# Fitting an antibody to a charged face of a C-type lectin domain

The site on this target, a C-type lectin domain-containing protein from Archelosauria, posed a problem of mixed chemistry. One loop presented adjacent aspartates, while another ran from an arginine into small and hydrophobic residues. An antibody Fv covering both had to accommodate opposite charges and compensate polar groups for the water they lost.

Binding was never measured; all structures and outcomes here are computational predictions.

Target sequence: SLLCCAEGWRPFQESCYYFSDDQMTWDKSQQNCSGMGSKLVVINTEAEQFKHERNGVILYIGLRAQKVGQWRWADQTPYNESAAFWRPGEPSNKPAEMCVVMHQKAGLHNWNDVPCMTSSYWICETAAETI

Starting Fv: VH: QVQLVQSGAEVKKPGASVKVSCKASGYTFIFRNIHWVRQAPGQGLEWMGRINPFTLETKYAPRLQDRVTMTRDTSTSTVYMELSSLRSEDTAVYYCARSINGLGLAYWGQGTTVTVSS VL: DVVMTQSPLSLPVTLGQPASISCKSSQSVENQFGYNDLHWFQQRPGQSPRRLIYKASFRASGVPDRFSGSGSGTDFTLKISRVEAEDVGVYYCMQDLQWPHTFGQGTRLEIK

Modelled complex:
Amino acid sequence: SLLCCAEGWRPFQESCYYFSDDQMTWDKSQQNCSGMGSKLVVINTEAEQFKHERNGVILYIGLRAQKVGQWRWADQTPYNESAAFWRPGEPSNKPAEMCVVMHQKAGLHNWNDVPCMTSSYWICETAAETI
Amino acid sequence: QVQLVQSGAEVKKPGASVKVSCKASGYTFIFRNIHWVRQAPGQGLEWMGRINPFTLETKYAPRLQDRVTMTRDTSTSTVYMELSSLRSEDTAVYYCARSINGLGLAYWGQGTTVTVSS
Amino acid sequence: DVVMTQSPLSLPVTLGQPASISCKSSQSVENQFGYNDLHWFQQRPGQSPRRLIYKASFRASGVPDRFSGSGSGTDFTLKISRVEAEDVGVYYCMQDLQWPHTFGQGTRLEIK
Repeated sequence: SLLCCAEGWRPFQESCYYFSDDQMTWDKSQQNCSGMGSKLVVINTEAEQFKHERNGVILYIGLRAQKVGQWRWADQTPYNESAAFWRPGEPSNKPAEMCVVMHQKAGLHNWNDVPCMTSSYWICETAAETI
Repeated sequence: QVQLVQSGAEVKKPGASVKVSCKASGYTFIFRNIHWVRQAPGQGLEWMGRINPFTLETKYAPRLQDRVTMTRDTSTSTVYMELSSLRSEDTAVYYCARSINGLGLAYWGQGTTVTVSS
Repeated sequence: DVVMTQSPLSLPVTLGQPASISCKSSQSVENQFGYNDLHWFQQRPGQSPRRLIYKASFRASGVPDRFSGSGSGTDFTLKISRVEAEDVGVYYCMQDLQWPHTFGQGTRLEIK
């Protein structure tokens, strides 16, 4: 079968991805994704971790804490620490740092917790359509 | 192969307007912002503004914001920059350039010479 | 506006010798993630600018490894380890941390 994505979205496996070219807070980023029928990206595999990016790109992903250290994906996928890609020494678990960015192509382990009001680029994800 | 192809040279009188086009190819047009940068003869580069072709959000340099308008046409994958109330100091080469996730301006058009003379 | 100041403005260099160009910003261009929003461009005579270095130290695709960038905060350097004839042109630094984005005045590299 052939997998299709809407124009402006990049296919990978069974999903379509939109990489923003503007910066916003986590909540605004999620709102933009929702307005496009999608959600902030959920990363479950090493292959998903890297797609089309260059060193130094910083992108919100769909991981957020409800309480310090209690991480949850935007699509309600259970958080699995053994499948996470935190930078060495992260998450810092500072009380103000409840959102997660990814430092693309800064190595496989490139997640960092940040304040959710931080302005950053983001990635949306939605399911690809089979035709 | 990413390409940005701009419209041809323009000669204008003071007080007129100019509209320069930038046709993008080799990538998904709405996925990346387009910036405009100009260069007066013998001078350096001046950032003018940018447009997000997906959201239509624009940001303009404050010294130009009351005279510059950026638009796009998704059917032709083209961005336009219009500068009104032209002055002799607006004589410059105007470049469009594509950003990539805050990593600077990776691809540049060939430039469009705009000459403003009485 | 963040003022980007380059030095020298004119840089005559003997073929095969190193070249070094300084760029200083009026305020830090280090973003809250620790990356410097500072990029270097080359403009050869009669051509459009070309990105050389992004985020202070990362070489763009297709740029020879004789070009390198370093620095942080407000002080940045572009180095060419061994200048070649094709390196003649004007070099610009640019910051995109703050609106408006701003360029340095340019450094003209010439072979003497």

Residues are numbered sequentially along each chain, and heavy and light denote the antibody's chains. Each candidate was compared with the current lead, initially the starting Fv.

## Heavy-chain contacts with the charged loops

The first candidate carried heavy R50→Y, in CDR-H2, where the arginine formed a salt bridge with target D22. It was predicted to diminish binding and was set aside. No reliable binding geometry emerged, but the likely cost was the lost charge pair: tyrosine can donate a hydrogen bond, yet cannot balance a carboxylate's charge.

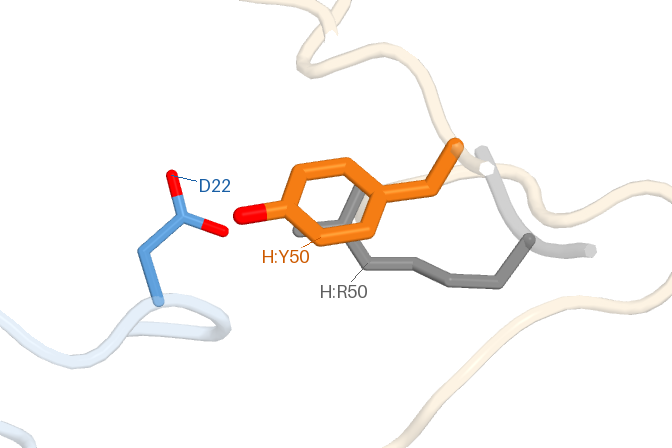
Heavy R50→Y beside target D22, with the old side chain in gray, the new one in orange and target residues in blue. Only one of the repeated predictions is pictured each time, with dashes for its possible hydrogen bonds; the text counts only contacts that most of the models share.

Heavy R32→N changed a CDR-H1 arginine that hydrogen-bonded to the backbone of target F19 while sitting near the like charge of target R10. Predicted binding diminished, so the arginine stayed. The variant could not be placed with confidence. Asparagine may have been too short to reach that backbone, outweighing any relief from repulsion.

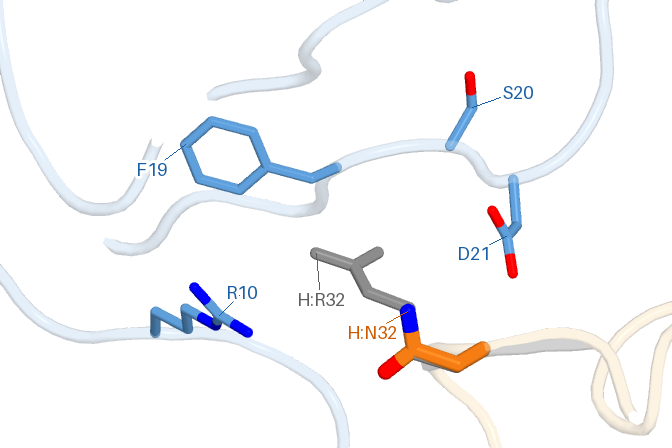
Heavy R32→N laid onto the earlier design's pose, with target R10, F19, S20 and D21.

In CDR-H3, heavy L103→V shortened a leucine that rested against target R54 and V57. This too was predicted to diminish binding and was dropped. The resulting pose was uncertain, though valine, which branches closer to the backbone, plausibly could not fill the same space.

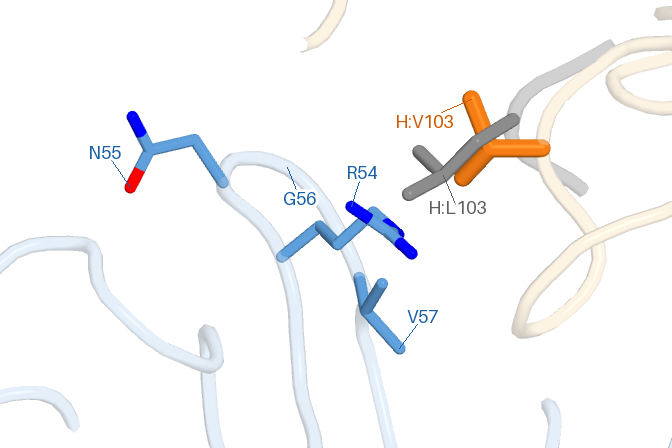
Heavy L103→V superimposed on the earlier design's pose, beside target R54 through V57.

Next door, heavy G102→F put an aromatic ring on a residue whose backbone hydrogen-bonded to target Y121. The prediction was for diminished binding, and glycine was retained. With no dependable pose to inspect, one can only suspect that the ring crowded the interface or that the loop needed glycine's backbone freedom.

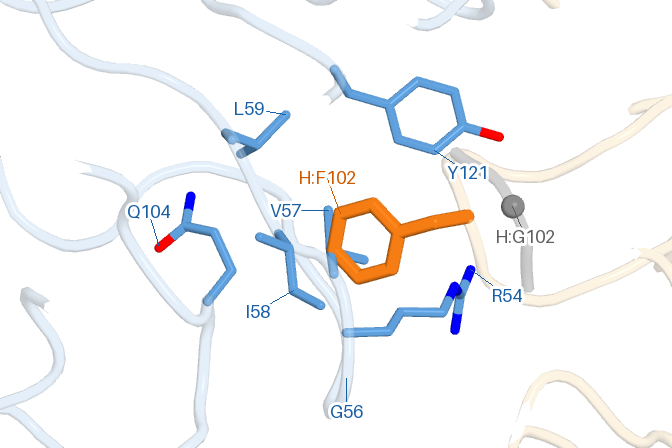
Heavy G102→F laid onto the earlier design's pose, among target residues including R54, V57, I58 and Y121.

Heavy N33→R altered a CDR-H1 asparagine that lay against target D21 and hydrogen-bonded to both it and target D22. The substitution was predicted to diminish binding, leaving the current lead in place. Its contacts could not be assigned reliably. A positive charge looks attractive beside aspartates, but arginine was probably too large for this closely fitted network.

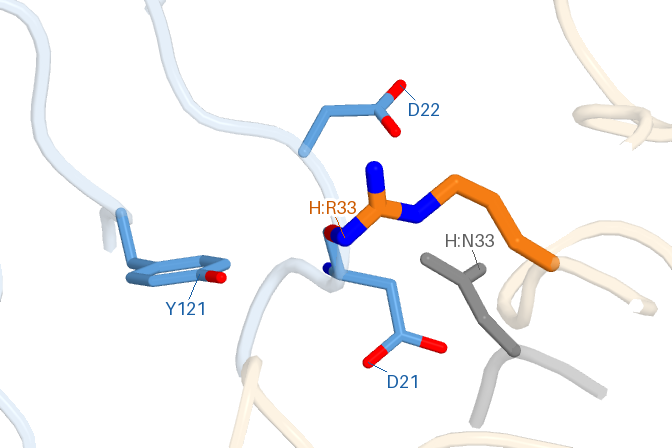
Heavy N33→R with target D21, D22 and Y121.

## The target helix and the CDR-H1 surface

Heavy F54→R replaced a CDR-H2 phenylalanine that leaned on M36 in a target helix. It was predicted to boost binding, and this candidate became the current lead. The arginine kept the methionine contact and added a hydrogen bond to target N32. Its aliphatic stem apparently did the ring's packing job, while its tip supplied a donor that phenylalanine lacks.

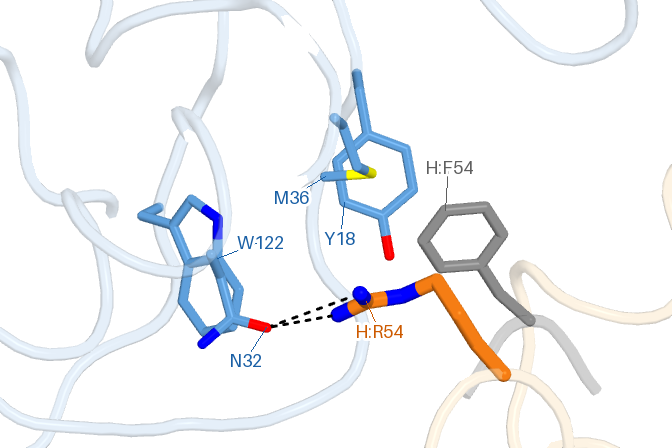
Heavy F54→R with target Y18, N32, M36 and W122.

Heavy R32→N was then tried on this background, where the arginine bonded to the target F19 backbone, touched target D21 and lay near positively charged target R54. Once more, predicted binding diminished and the substitution was discarded. The pose was again unresolved, but the repeat suggested that the arginine's contacts were worth its awkward electrostatic surroundings.

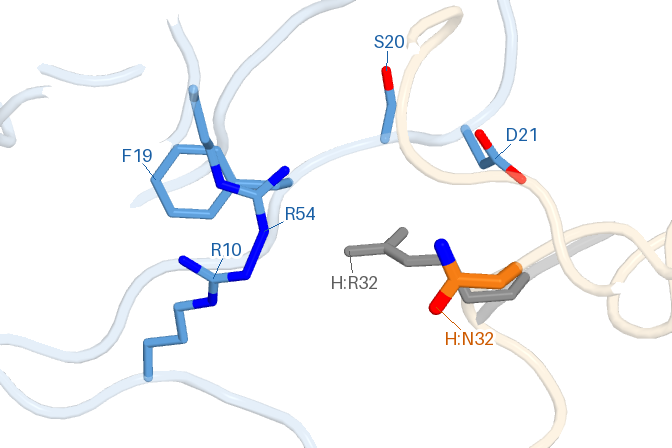
Heavy R32→N with target R10, F19, S20, D21 and R54.

Heavy T28→A trimmed a CDR-H1 threonine that sat against target G8 and hydrogen-bonded to its backbone. Predicted binding was essentially unchanged, so the current lead kept threonine. Alanine touched target E7 instead. Elsewhere, light Q32 gained a hydrogen bond to the target S119 backbone and light Y35 lost contact with target K105, so gains and losses may have cancelled.

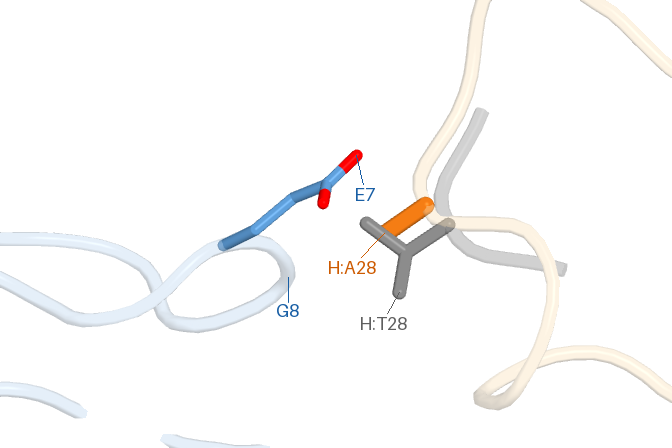
Heavy T28→A beside target E7 and G8.

## CDR-L1 and CDR-H3

Light D37→Y changed a CDR-L1 aspartate that had no consistent target contact. It made little difference to predicted binding and was not adopted. The tyrosine only grazed target Q23, G56 and Y121, perhaps too lightly to matter. Meanwhile, light K55 gained a hydrogen bond to the target G56 backbone, and heavy I100 lost its contact with target R54.

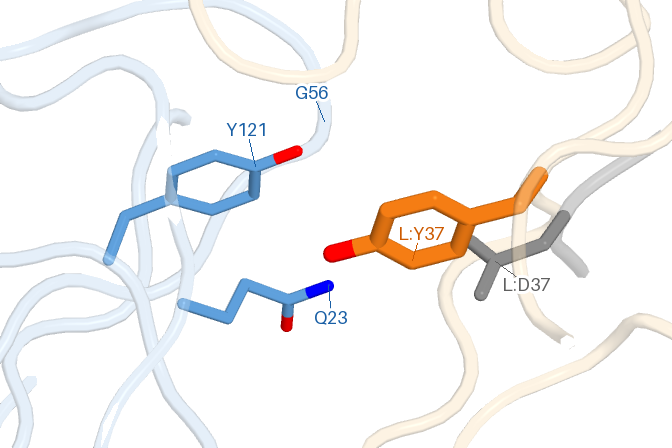
Light D37→Y with target Q23, G56 and Y121.

Heavy I100→D replaced the CDR-H3 isoleucine that, in the current lead, lay against target R54. A boost in binding was predicted, and the substitution was carried forward. The aspartate formed a salt bridge with that arginine, while light Q32 picked up a hydrogen bond to the target S119 backbone. Pairing with the arginine's charge was probably worth more here than nonpolar contact.

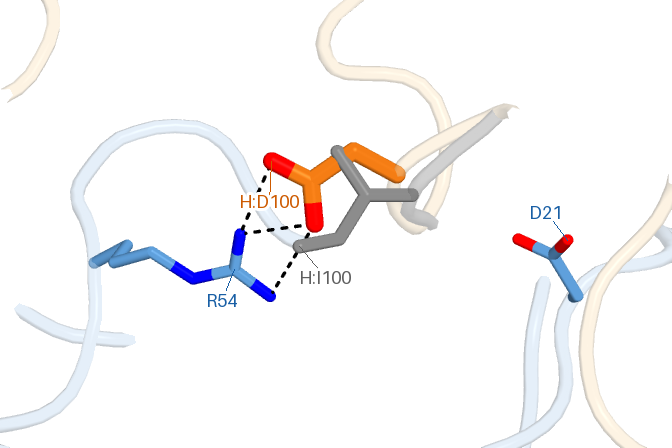
Heavy I100→D with target D21 and R54.

With heavy D100 in place, light D37→Y was tested again, the light-chain aspartate still lacking a steady partner. This time it was predicted to boost binding, and it joined the current lead. The tyrosine now hydrogen-bonded to target Q23. Heavy T28 gained a bond to the target E7 backbone, and heavy F31 gained a backbone bond to target Y18 and contact with target M36. In exchange, heavy T28 and L103 lost their packing against target G8 and V57, respectively, and heavy G102 lost its bond to target Y121. The two backgrounds differed only at heavy position 100, so the aspartate there may have shifted the fit enough for tyrosine to reach a partner.

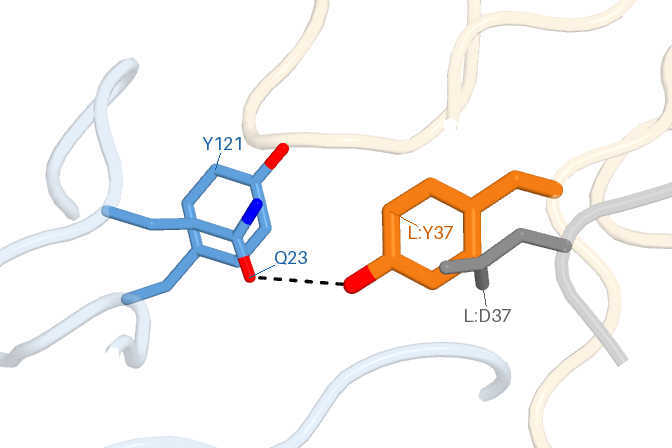
Light D37→Y with target Q23 and Y121.

## CDR-H1 and the target's N-terminal loop

Heavy T28→A was also revisited, with the threonine now hydrogen-bonded to the backbones of target E7 and G8. The candidate was predicted to boost binding and became the current lead. Alanine rested against target E7, while hydrogen bonds from heavy F31 to target Y18 and from heavy N101 to target R10 disappeared. These contacts did not explain the gain. Given the earlier neutral result, the benefit seemed to depend on the intervening substitutions.

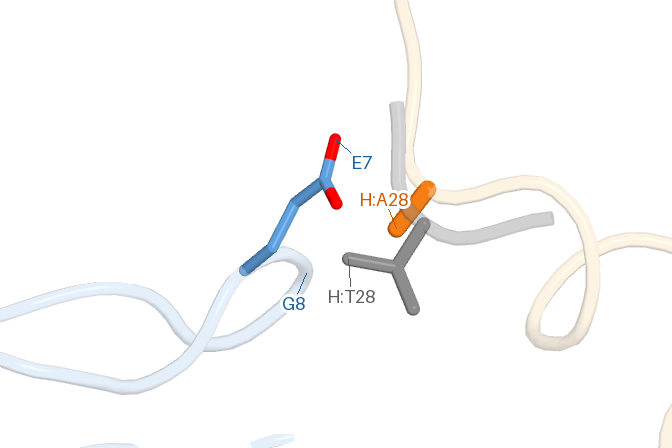
Heavy T28→A next to target E7 and G8.

## Around target G56

Light K55→S shortened a CDR-L2 lysine that lay against target G56 and hydrogen-bonded to its backbone. It was predicted to diminish binding sharply, and lysine was kept. Serine still made a hydrogen bond to that backbone but lost the packing. Lysine's long stem, its charge or both therefore seemed important, although the visible change was small for so large a drop.

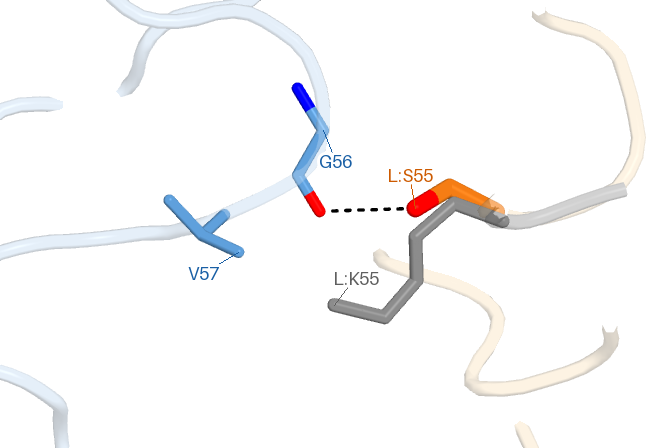
Light K55→S with target G56 and V57.

Heavy L103→D placed a carboxylate where the CDR-H3 leucine now touched target G56. Predicted binding diminished, and the current lead stood. The aspartate formed a salt bridge with target R54, and heavy N101 hydrogen-bonded to the same arginine. Heavy G102 regained its bond to target Y121 and light Y35 gained packing against target H103, but light Y37 lost both its hydrogen bond and its packing with target Q23. Together with the valine result, this suggested that leucine's size and nonpolar shape helped seat the surrounding loops.

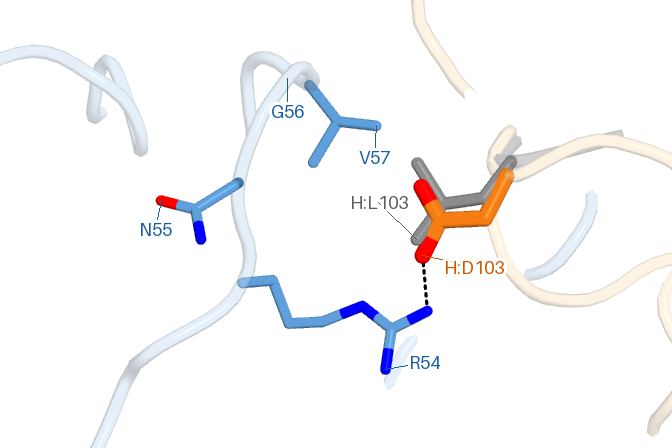
Heavy L103→D with target R54, N55, G56 and V57.

## The interface as a whole

The best candidate combined heavy T28→A/F54→R/I100→D with light D37→Y. Together these were predicted to boost binding greatly over the starting Fv, with a confidently modelled interface.

Its sequence: VH: QVQLVQSGAEVKKPGASVKVSCKASGYAFIFRNIHWVRQAPGQGLEWMGRINPRTLETKYAPRLQDRVTMTRDTSTSTVYMELSSLRSEDTAVYYCARSDNGLGLAYWGQGTTVTVSS VL: DVVMTQSPLSLPVTLGQPASISCKSSQSVENQFGYNYLHWFQQRPGQSPRRLIYKASFRASGVPDRFSGSGSGTDFTLKISRVEAEDVGVYYCMQDLQWPHTFGQGTRLEIK

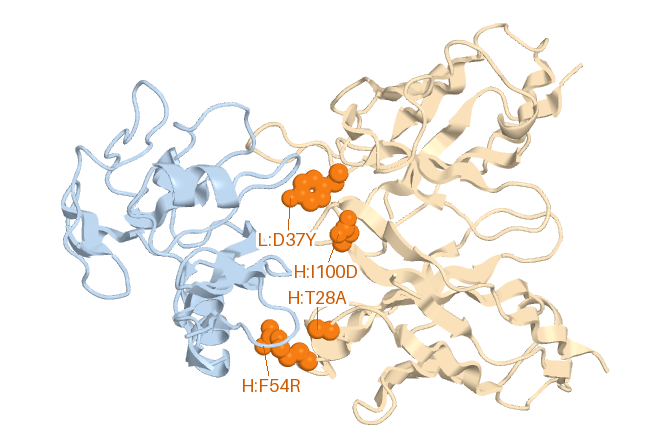
The whole final complex, with the target in pale blue, the antibody in pale orange and side chains that differ from the start as orange spheres.

At target D21 and D22, the predictions favored a fitted polar network: compact hydrogen-bonding residues at heavy N33, N52, S99 and N101, with heavy R50 supplying the countercharge. Of these, only heavy N33 and R50 were varied. Long basic side chains that could both pack and donate hydrogen bonds were preferred at heavy 32, heavy 54 and light 55. Aspartate was favored at heavy 100, although its salt bridge to target R54 did not persist in the final model.

Aromatic residues, untested here, supplied much of the packing: heavy F31 against target Y18 and M36, light F33 and Y35 around target I58, and light F58 against target N55 and Q104. Tyrosine at light 37 and alanine at heavy 28 were favored only once other substitutions were present, so neutral results deserved a second look.

The predictions argued against bulk at heavy 33 or 102, against trading heavy L103 for valine or aspartate, against removing the arginines at heavy 32 or 50, and most strongly against shortening light K55 to serine. An opposite charge nearby was not enough to justify a substitution; the side chain apparently also had to fit the space and preserve its neighbors' contacts.